Nanobody design against a Chitinophagaceae 4-fold beta flower domain-containing protein

Target sequence: MYPIINQQQKVIAYFYHHMIIDNSLQQVMGIVLGDIVYGYHNKPVGKLLHGNFRNADGKLLGMIADEHLHLQPSTDEMKHYIVQGWQIVMQVKDHTAMWVKEVSQWHQESITEVLMNHFPIGLALAVD

Starting nanobody, numbered sequentially like the target: EVQLVESGGGLVQAGGSLRLSCVASGIIDDINAMAWYRQPPGNERDWVATIAEDLTDYADSVKGRFTVSRDNAKNTLYLQMNSLEPEDTATYYCWDAWNNIWGQGTLVTVSS

Predicted structure:
């Protein structure tokens, strides 16, 4: 897993095989299909371009850190992530291509805050 | 770039069997998530089956009749279809979820 950092270089999430995993390493918050980022809604939230998460306006939401030690999940953690990631995949209805400009400005919300705005309350409590 | 090519479609009598193949050209991720979808004539594309790591799942309409499997050495996804029914008539597509790549489809026609 690779850390995802915010503008202050704080680790806010982890990236593992097209999945965005929360900072507690317990839940898949979102996925990347091709370069399009999805959460638990069927609409895209942005793109992953050149290691950078961006909203529809092209503003930065997070960056994949290349200088941190990456972690490997256990077999049980990996299976858990795949089950959760596939739940998001099954909800995706809109595969429409989108174009996103790459700008230097950061958005006020991070990738995890954007994904949590649409995160189902029941699913958020499902990970014990 | 990954490209997917489906094969094995054709005309089959009701109650018959068919095995579909999807060959990937390019590098498939170690933890890939692949699926079969089908599009009946004049209808939307419907999910059929998924294989992700050691997880398999099926649409209710095909459970017990269809089996998805994978041969990583050949970069090939399979769909074994048994006890075929006329309502299984569709164009069948394979999908690489992580790359968001679709195959061109293979037509299956089940005659009564």
């Amino acid at each position: 897993m690779y850390p995802i950092i915010n503008q202050q270089q704080k680790v806010i999430a982890y990236f593992y095989h097209h999945m965005i995993i929360d900072n507690s390493l317990q839940q898949v918050m979102g996925i990347v299909l091709g370069d399009i980022v999805y959460g638990y809604h069927n609409k895209p939230v942005g793109k992953l371009l050149h290691g950078n998460f961006r909203n529809a306006d092209g503003k930065l939401l997070g960056m994949i850190a290349d200088e941190h030690l990456h972690l490997q999940p256990s077999t049980d953690e990996m299976k858990h992530y795949i089950v959760q990631g596939w739940q998001i995949v099954m909800q995706v209805k809109d595969h429409t291509a989108m174009w996103v400009k790459e700008v230097s400005q950061w958005h006020q919300e991070s990738i995890t805050e954007v994904l949590m705005n649409h995160f189902p309350i029941g699913l958020a409590l499902a990970v014990d | 770039e990954v490209q997917l090519v489906e094969s094995g479609g054709g005309l089959v009598q009701a109650g018959g069997s068919l095995r579909l193949s999807c060959v990937a050209s390019g590098i498939i991720d170690d933890i890939n998530a692949m699926a079969w979808y089908r599009q009946p004539p004049g209808n939307e594309r419907d999910w059929v089956a998924t294989i992700a790591e050691d997880l398999t799942d099926y649409a209710d309409s095909v459970k017990g009749r269809f089996t998805v499997s994978r041969d990583n050495a050949k970069n090939t996804l399979y769909l074994q279809m048994n006890s075929l029914e006329p309502e299984d008539t569709a164009t069948y597509y394979c999908w690489d979820a992580w790359n968001n790549i679709w195959g061109q489809g293979t037509l299956v026609t089940v005659s009564s």

All structures were computed, and each reported effect reflects a prediction about the modelled interface rather than a measurement.

Round 1. With E53->Y in CDR2, predicted binding came out much stronger than for the starting design. The glutamate had lain against target helix residues M78 and I82, whereas the tyrosine met M78 and K79. An aromatic ring probably suited this largely nonpolar surface better than a carboxylate. Elsewhere, binder W98 gained a backbone hydrogen bond to target H18, and binder T50 lost its bond to target W86. This variant became the baseline.

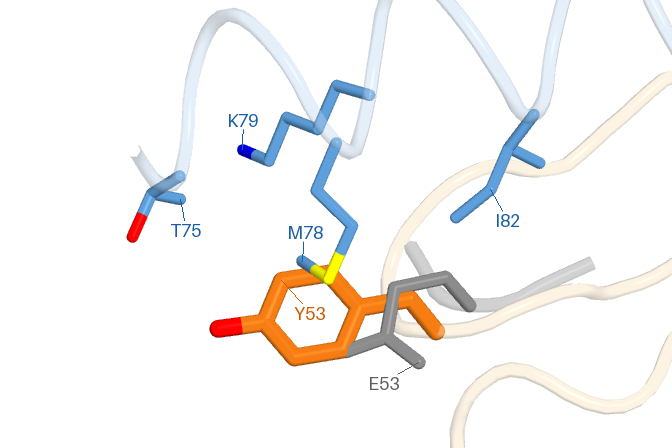
E53->Y beside target M78, K79 and I82, with the old side chain gray, the new one orange and target residues blue. Throughout, dashed lines are the polar contacts of just the one model drawn; the text follows the consensus of the predictions, so the two can differ.

Round 2. In the model, the A97->K variant bound much less strongly than the baseline. This CDR3 alanine had only grazed target L33, G34 and W86. The lysine hydrogen-bonded to the backbone of target V89 and V92, but the pose shifted, and binder A33 and W47 lost contact with target W86. The site seemed unable to take a long, charged side chain without displacing the binder.

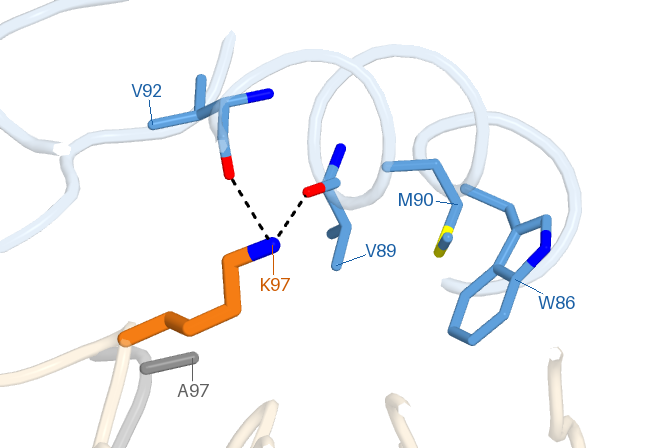
A97->K near target W86, V89 and V92.

Round 3. The Y53->F/D54->G/N100->Y swaps sharply reduced predicted affinity. In CDR2, F53 still met target M78 and K79 and added I82, but G54 gave up the salt bridge to K79. In CDR3, Y100 reached target L33 and H95. Binder D29 also lost its hydrogen bond to target H17. The decline could not be assigned to any one swap.

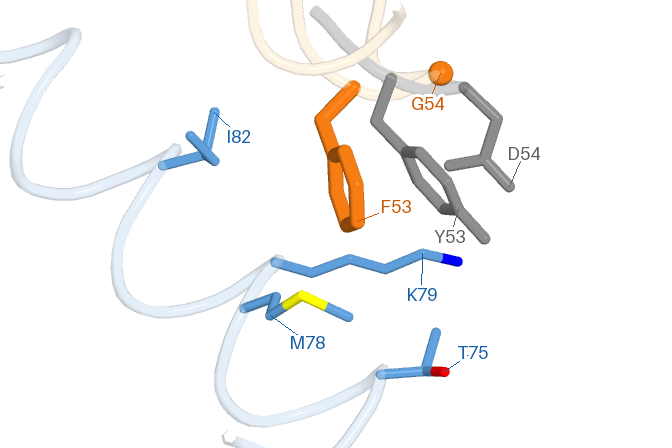
Y53->F and D54->G beside target M78, K79 and I82.

Round 4. With I31->M/L55->W/N100->Y, computed binding came out stronger than for the baseline. In CDR1, M31 kept the isoleucine's contacts with target H17, M78 and I82 and added Y16. In CDR2, W55 lay along target I82, V83 and W86, where leucine had met K79 and I82. Y100 rested on target L33 and H95, replacing a marginal asparagine contact. Broader nonpolar coverage may explain the gain, although no swap was isolated. All three were carried forward.

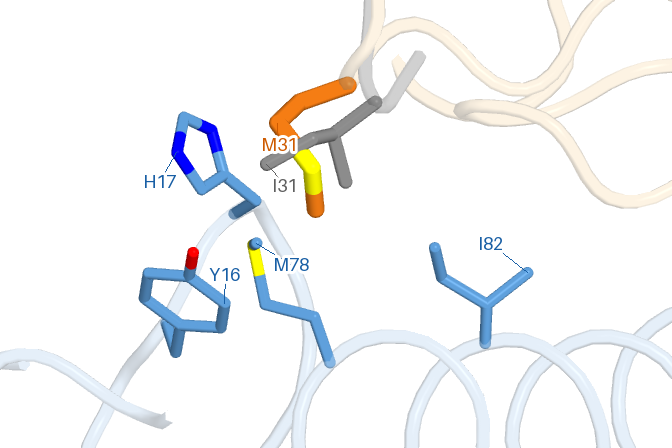
I31->M among target Y16, H17, M78 and I82.

Round 5. The A35->R/Y53->W/Y100->G variant was predicted to bind far less strongly than the baseline, and it could not be placed reliably on the target. Binder A35 in CDR1 had touched target W86, Y53 the helix around M78, and Y100 both L33 and H95. Crowding a charged arginine against W86 was one possible cause, but the swaps could not be separated.

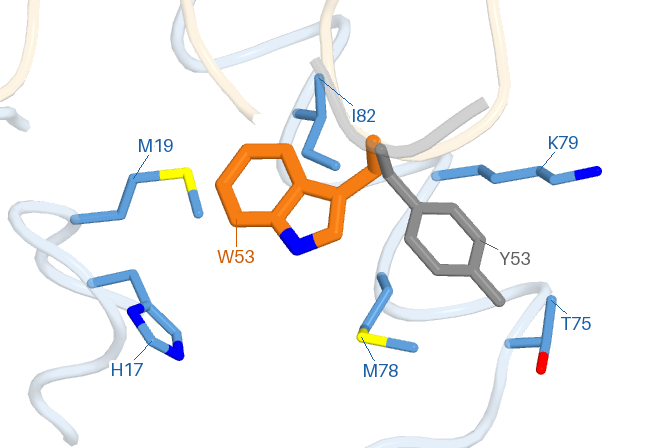
Y53->W, laid onto the earlier design's pose, near target T75, M78 and I82.

Round 6. The M31->I/A35->L/T50->I swaps greatly reduced modelled affinity. Binder I31 kept the methionine's partners and added target M19. L35 and I50 both touched target W86, but the hydrogen bond that CDR2 residue T50 made to it in this baseline disappeared. Binder A33 and W95 also lost contact with W86, suggesting that the bulkier residues disturbed the fit around its ring.

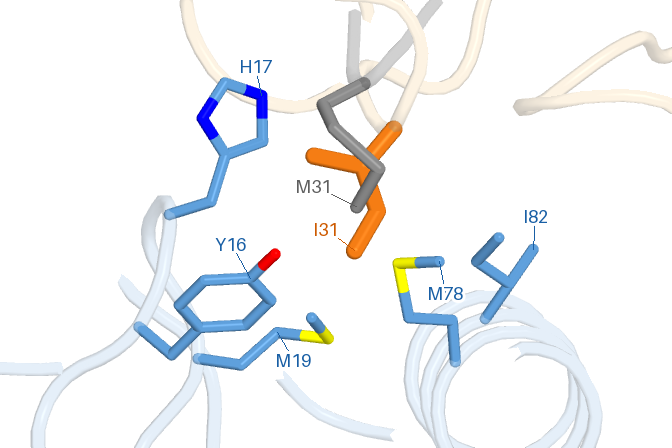
M31->I among target Y16, H17, M19, M78 and I82.

Round 7. With T50->P, predicted binding came out weaker than for the baseline. Proline still touched target W86 but could not reproduce the threonine's hydrogen bond, and binder A33 lost contact with the same residue. The missing hydroxyl or proline's backbone constraint could have been responsible.

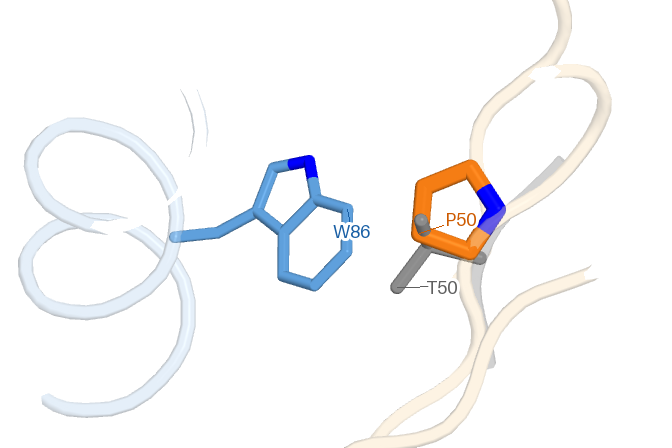
T50->P beside target W86.

Round 8. The W98->Q variant appeared in the model to bind much less strongly than the baseline. This CDR3 tryptophan had contacted target H18, M19, I31, L33 and V89 and hydrogen-bonded to the H17 backbone. Glutamine retained only the H18 contact and the backbone-to-backbone bond with target G34. A flexible, polar side chain probably could not fill this largely hydrophobic site.

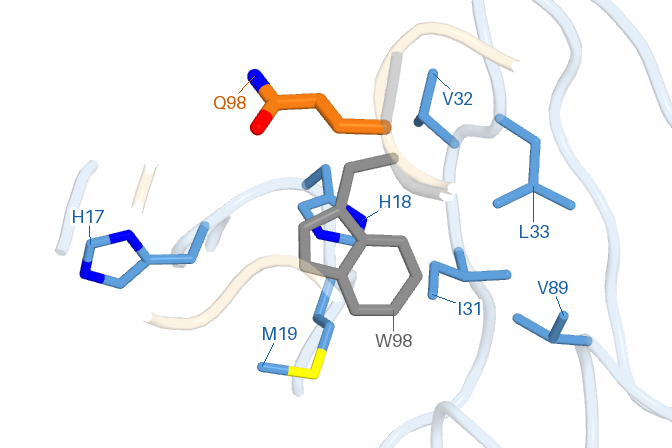
W98->Q among target H17, H18, M19, I31, L33 and V89.

Round 9. The W55->Q swap sharply reduced predicted affinity and left the binding pose uncertain. The tryptophan had covered target I82, V83 and W86, so a large nonpolar surface against this stretch of helix seemed important for holding the binder in place.

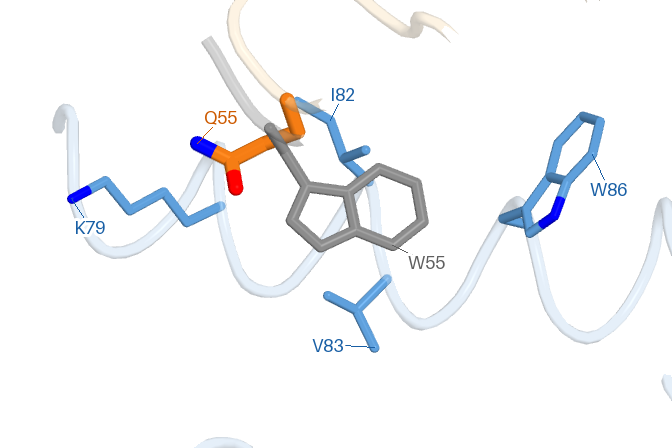
W55->Q near target I82, V83 and W86.

Round 10. With D54->Q, computed binding came out about equal to the baseline, which was retained. The salt bridge to target K79 gave way to glancing contacts with T75 and K79. The charge pair therefore seemed to contribute little, and its loss alone was unlikely to explain round 3.

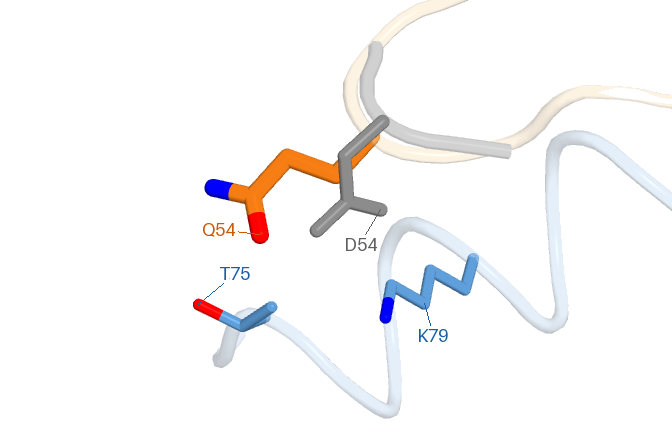
D54->Q near target T75 and K79.

Round 11. The A33->Y variant was predicted to bind more strongly than the baseline. The CDR1 alanine had touched only target W86. Tyrosine extended to M19, I82, G85 and V89 as well, and hydrogen-bonded to the backbone of I82 and W86. It apparently filled vacant space beside the helix, outweighing lost contacts from binder A35, A52 and W98. This variant became the baseline.

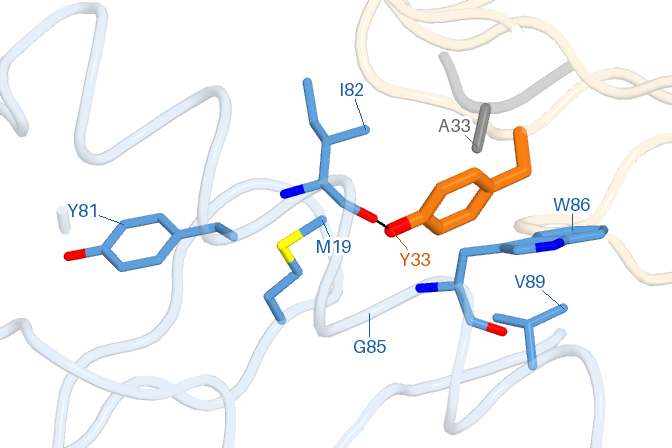
A33->Y among target M19, I82, G85, W86 and V89.

Round 12. The Y33->G swap greatly reduced modelled affinity. Glycine made only a faint contact with target W86, giving up the tyrosine's other contacts and its hydrogen bonds. New contacts from binder A35 and A97 to W86 did not compensate, supporting the value of filling this space.

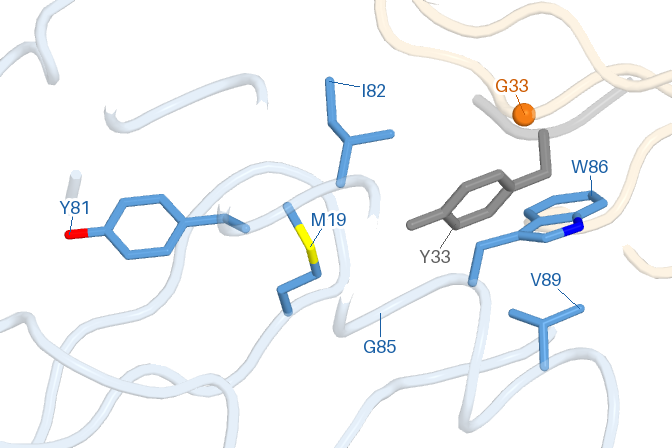
Y33->G among target M19, I82, G85, W86 and V89.

Round 13. With W98->Y, predicted binding came out level with the baseline, and W98 stayed. Tyrosine lost target M19 and L33 but kept H17, H18, I31 and the G34 backbone bond, and it added a hydrogen bond to the H17 backbone. Together with round 8, this suggested that the site needed an aromatic ring, though not necessarily tryptophan.

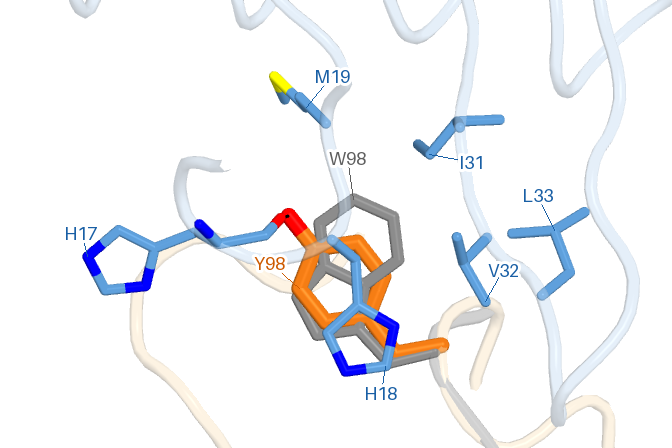
W98->Y among target H17, H18, M19, I31 and L33.

Round 14. In the model, the Y100->T variant bound about as strongly as the baseline, and it was not adopted. Threonine touched target L33 and H95 just as tyrosine had, so a large ring seemed unnecessary here.

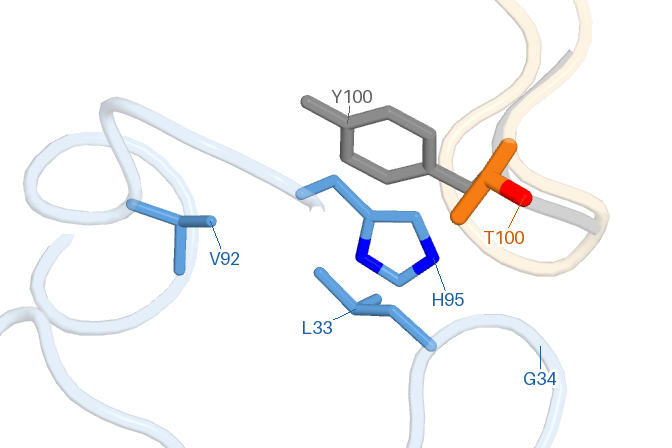
Y100->T beside target L33 and H95.

Round 15. The M31->F/Y33->P/Y100->N swaps reduced predicted affinity. Binder F31 lost target H17, P33 retained only W86, and N100 lost H95. Binder Y53 and W55 also drew away from target I82. Removal of Y33 was a plausible contributor given round 12, but it was not isolated here.

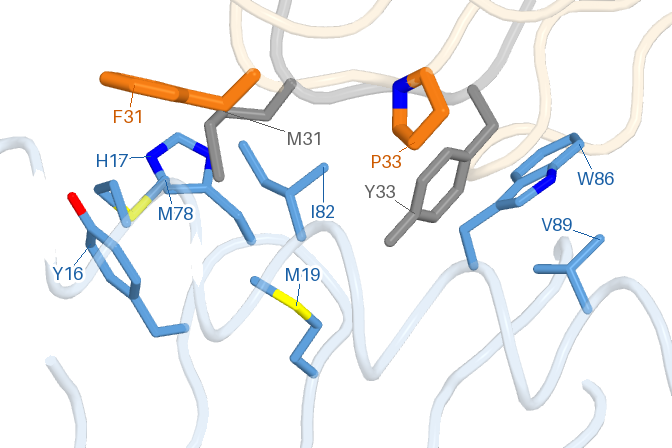
Y33->P and M31->F near target H17, M78, I82 and W86.

Round 16. With Y33->V/W55->I/Y100->N, computed binding came out much weaker than for the baseline. V33 only brushed target I82, I55 met K79 instead of I82, V83 and W86, and N100 made only marginal contacts. The smaller aliphatic residues probably left too much of the helix uncovered.

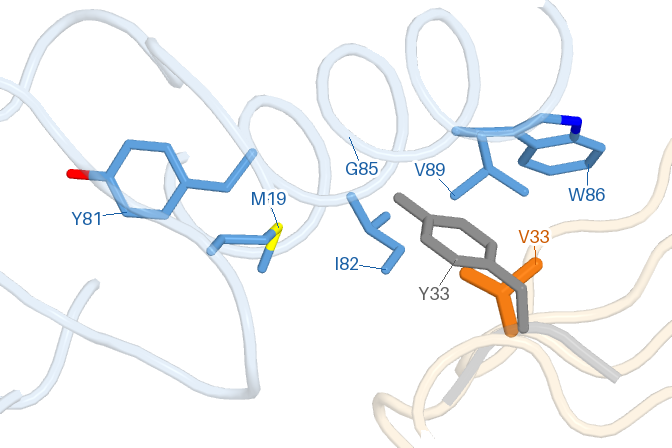
Y33->V among target M19, I82, G85, W86 and V89.

Round 17. The D29->E variant was predicted to bind about as strongly as the baseline, which remained in place. The CDR1 aspartate had hydrogen-bonded to target loop residue H17, whereas the longer glutamate scarcely reached it. That bond appeared dispensable.

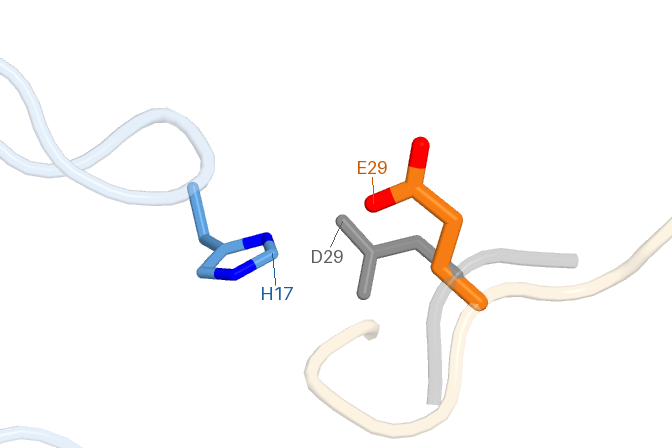
D29->E beside target H17.

Round 18. The Y100->R swap was neutral with respect to predicted affinity and was not kept. Arginine retained target L33, lost H95 and hydrogen-bonded to Y38. As in round 14, the position tolerated quite different chemistry.

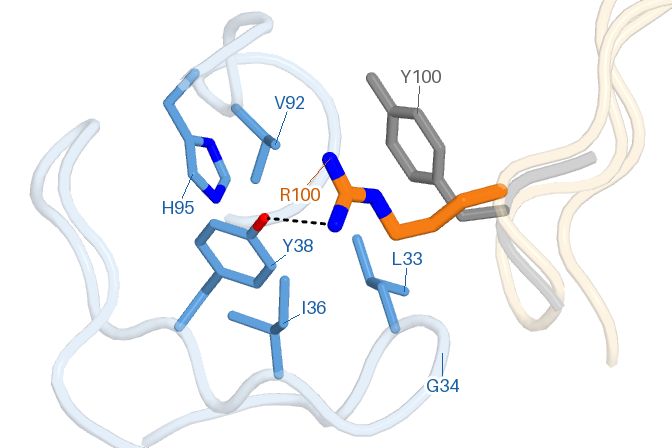
Y100->R near target L33, Y38 and H95.

Round 19. With Y33->F/W55->L/Y100->N, modelled binding came out weaker than for the baseline. F33 kept target I82, G85, W86 and V89 but lost M19 and, lacking a hydroxyl, the backbone hydrogen bonds. L55 met target K79 and I82 but not V83 or W86, and N100 touched only L33. The cost of losing the hydroxyl could not be separated from that of the other swaps.

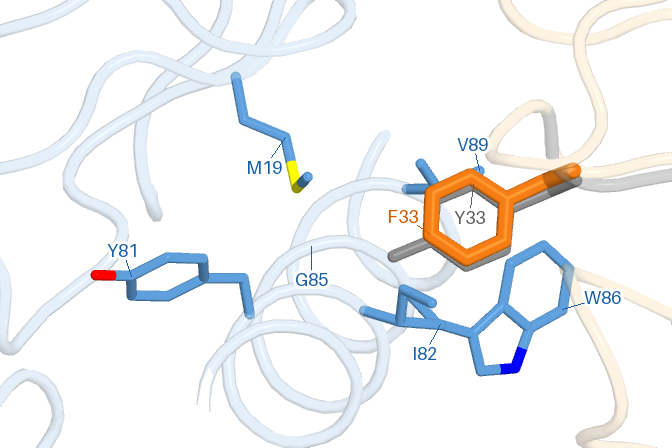
Y33->F among target M19, I82, G85, W86 and V89.

The best design was the round 11 baseline, carrying I31->M/A33->Y/E53->Y/L55->W/N100->Y. It had a confidently modelled interface and was predicted to bind much more strongly than the starting nanobody.

Final sequence: EVQLVESGGGLVQAGGSLRLSCVASGIIDDMNYMAWYRQPPGNERDWVATIAYDWTDYADSVKGRFTVSRDNAKNTLYLQMNSLEPEDTATYYCWDAWNYIWGQGTLVTVSS

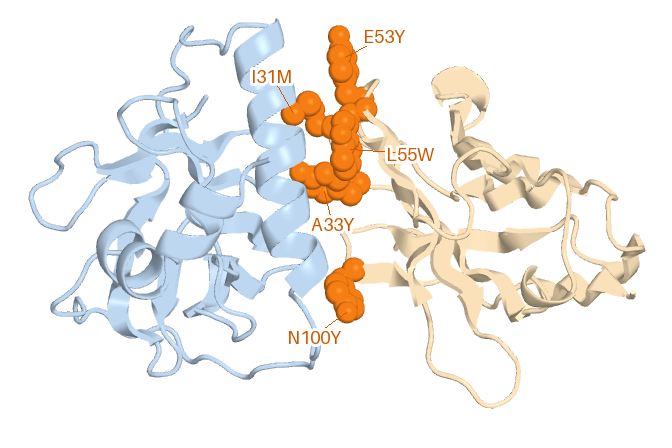
The final complex, with the target pale blue, the binder pale orange and side chains that differ from the start as orange spheres.

Overall, the predictions favored aromatic coverage of the target helix from M78 to M90 and the adjoining strands and loops. They favored binder tyrosine at 53 against target M78 and I82, tryptophan at 55 over I82, V83 and W86, and tyrosine at 33, filling the space near M19 and bonding to the helix backbone. Position 98 needed tryptophan or tyrosine against target H17, H18 and I31. Binder M31 also contacted the helix, though its contribution was never isolated, while W47, T50 and W95 surrounded target W86. Positions 29, 54 and 100 tolerated the single swaps tried.

The predictions disfavored glutamine at 55 or 98, glycine at 33, proline at 50 and lysine at 97. Larger residues at 35 also fared poorly, although they were tried only in combinations.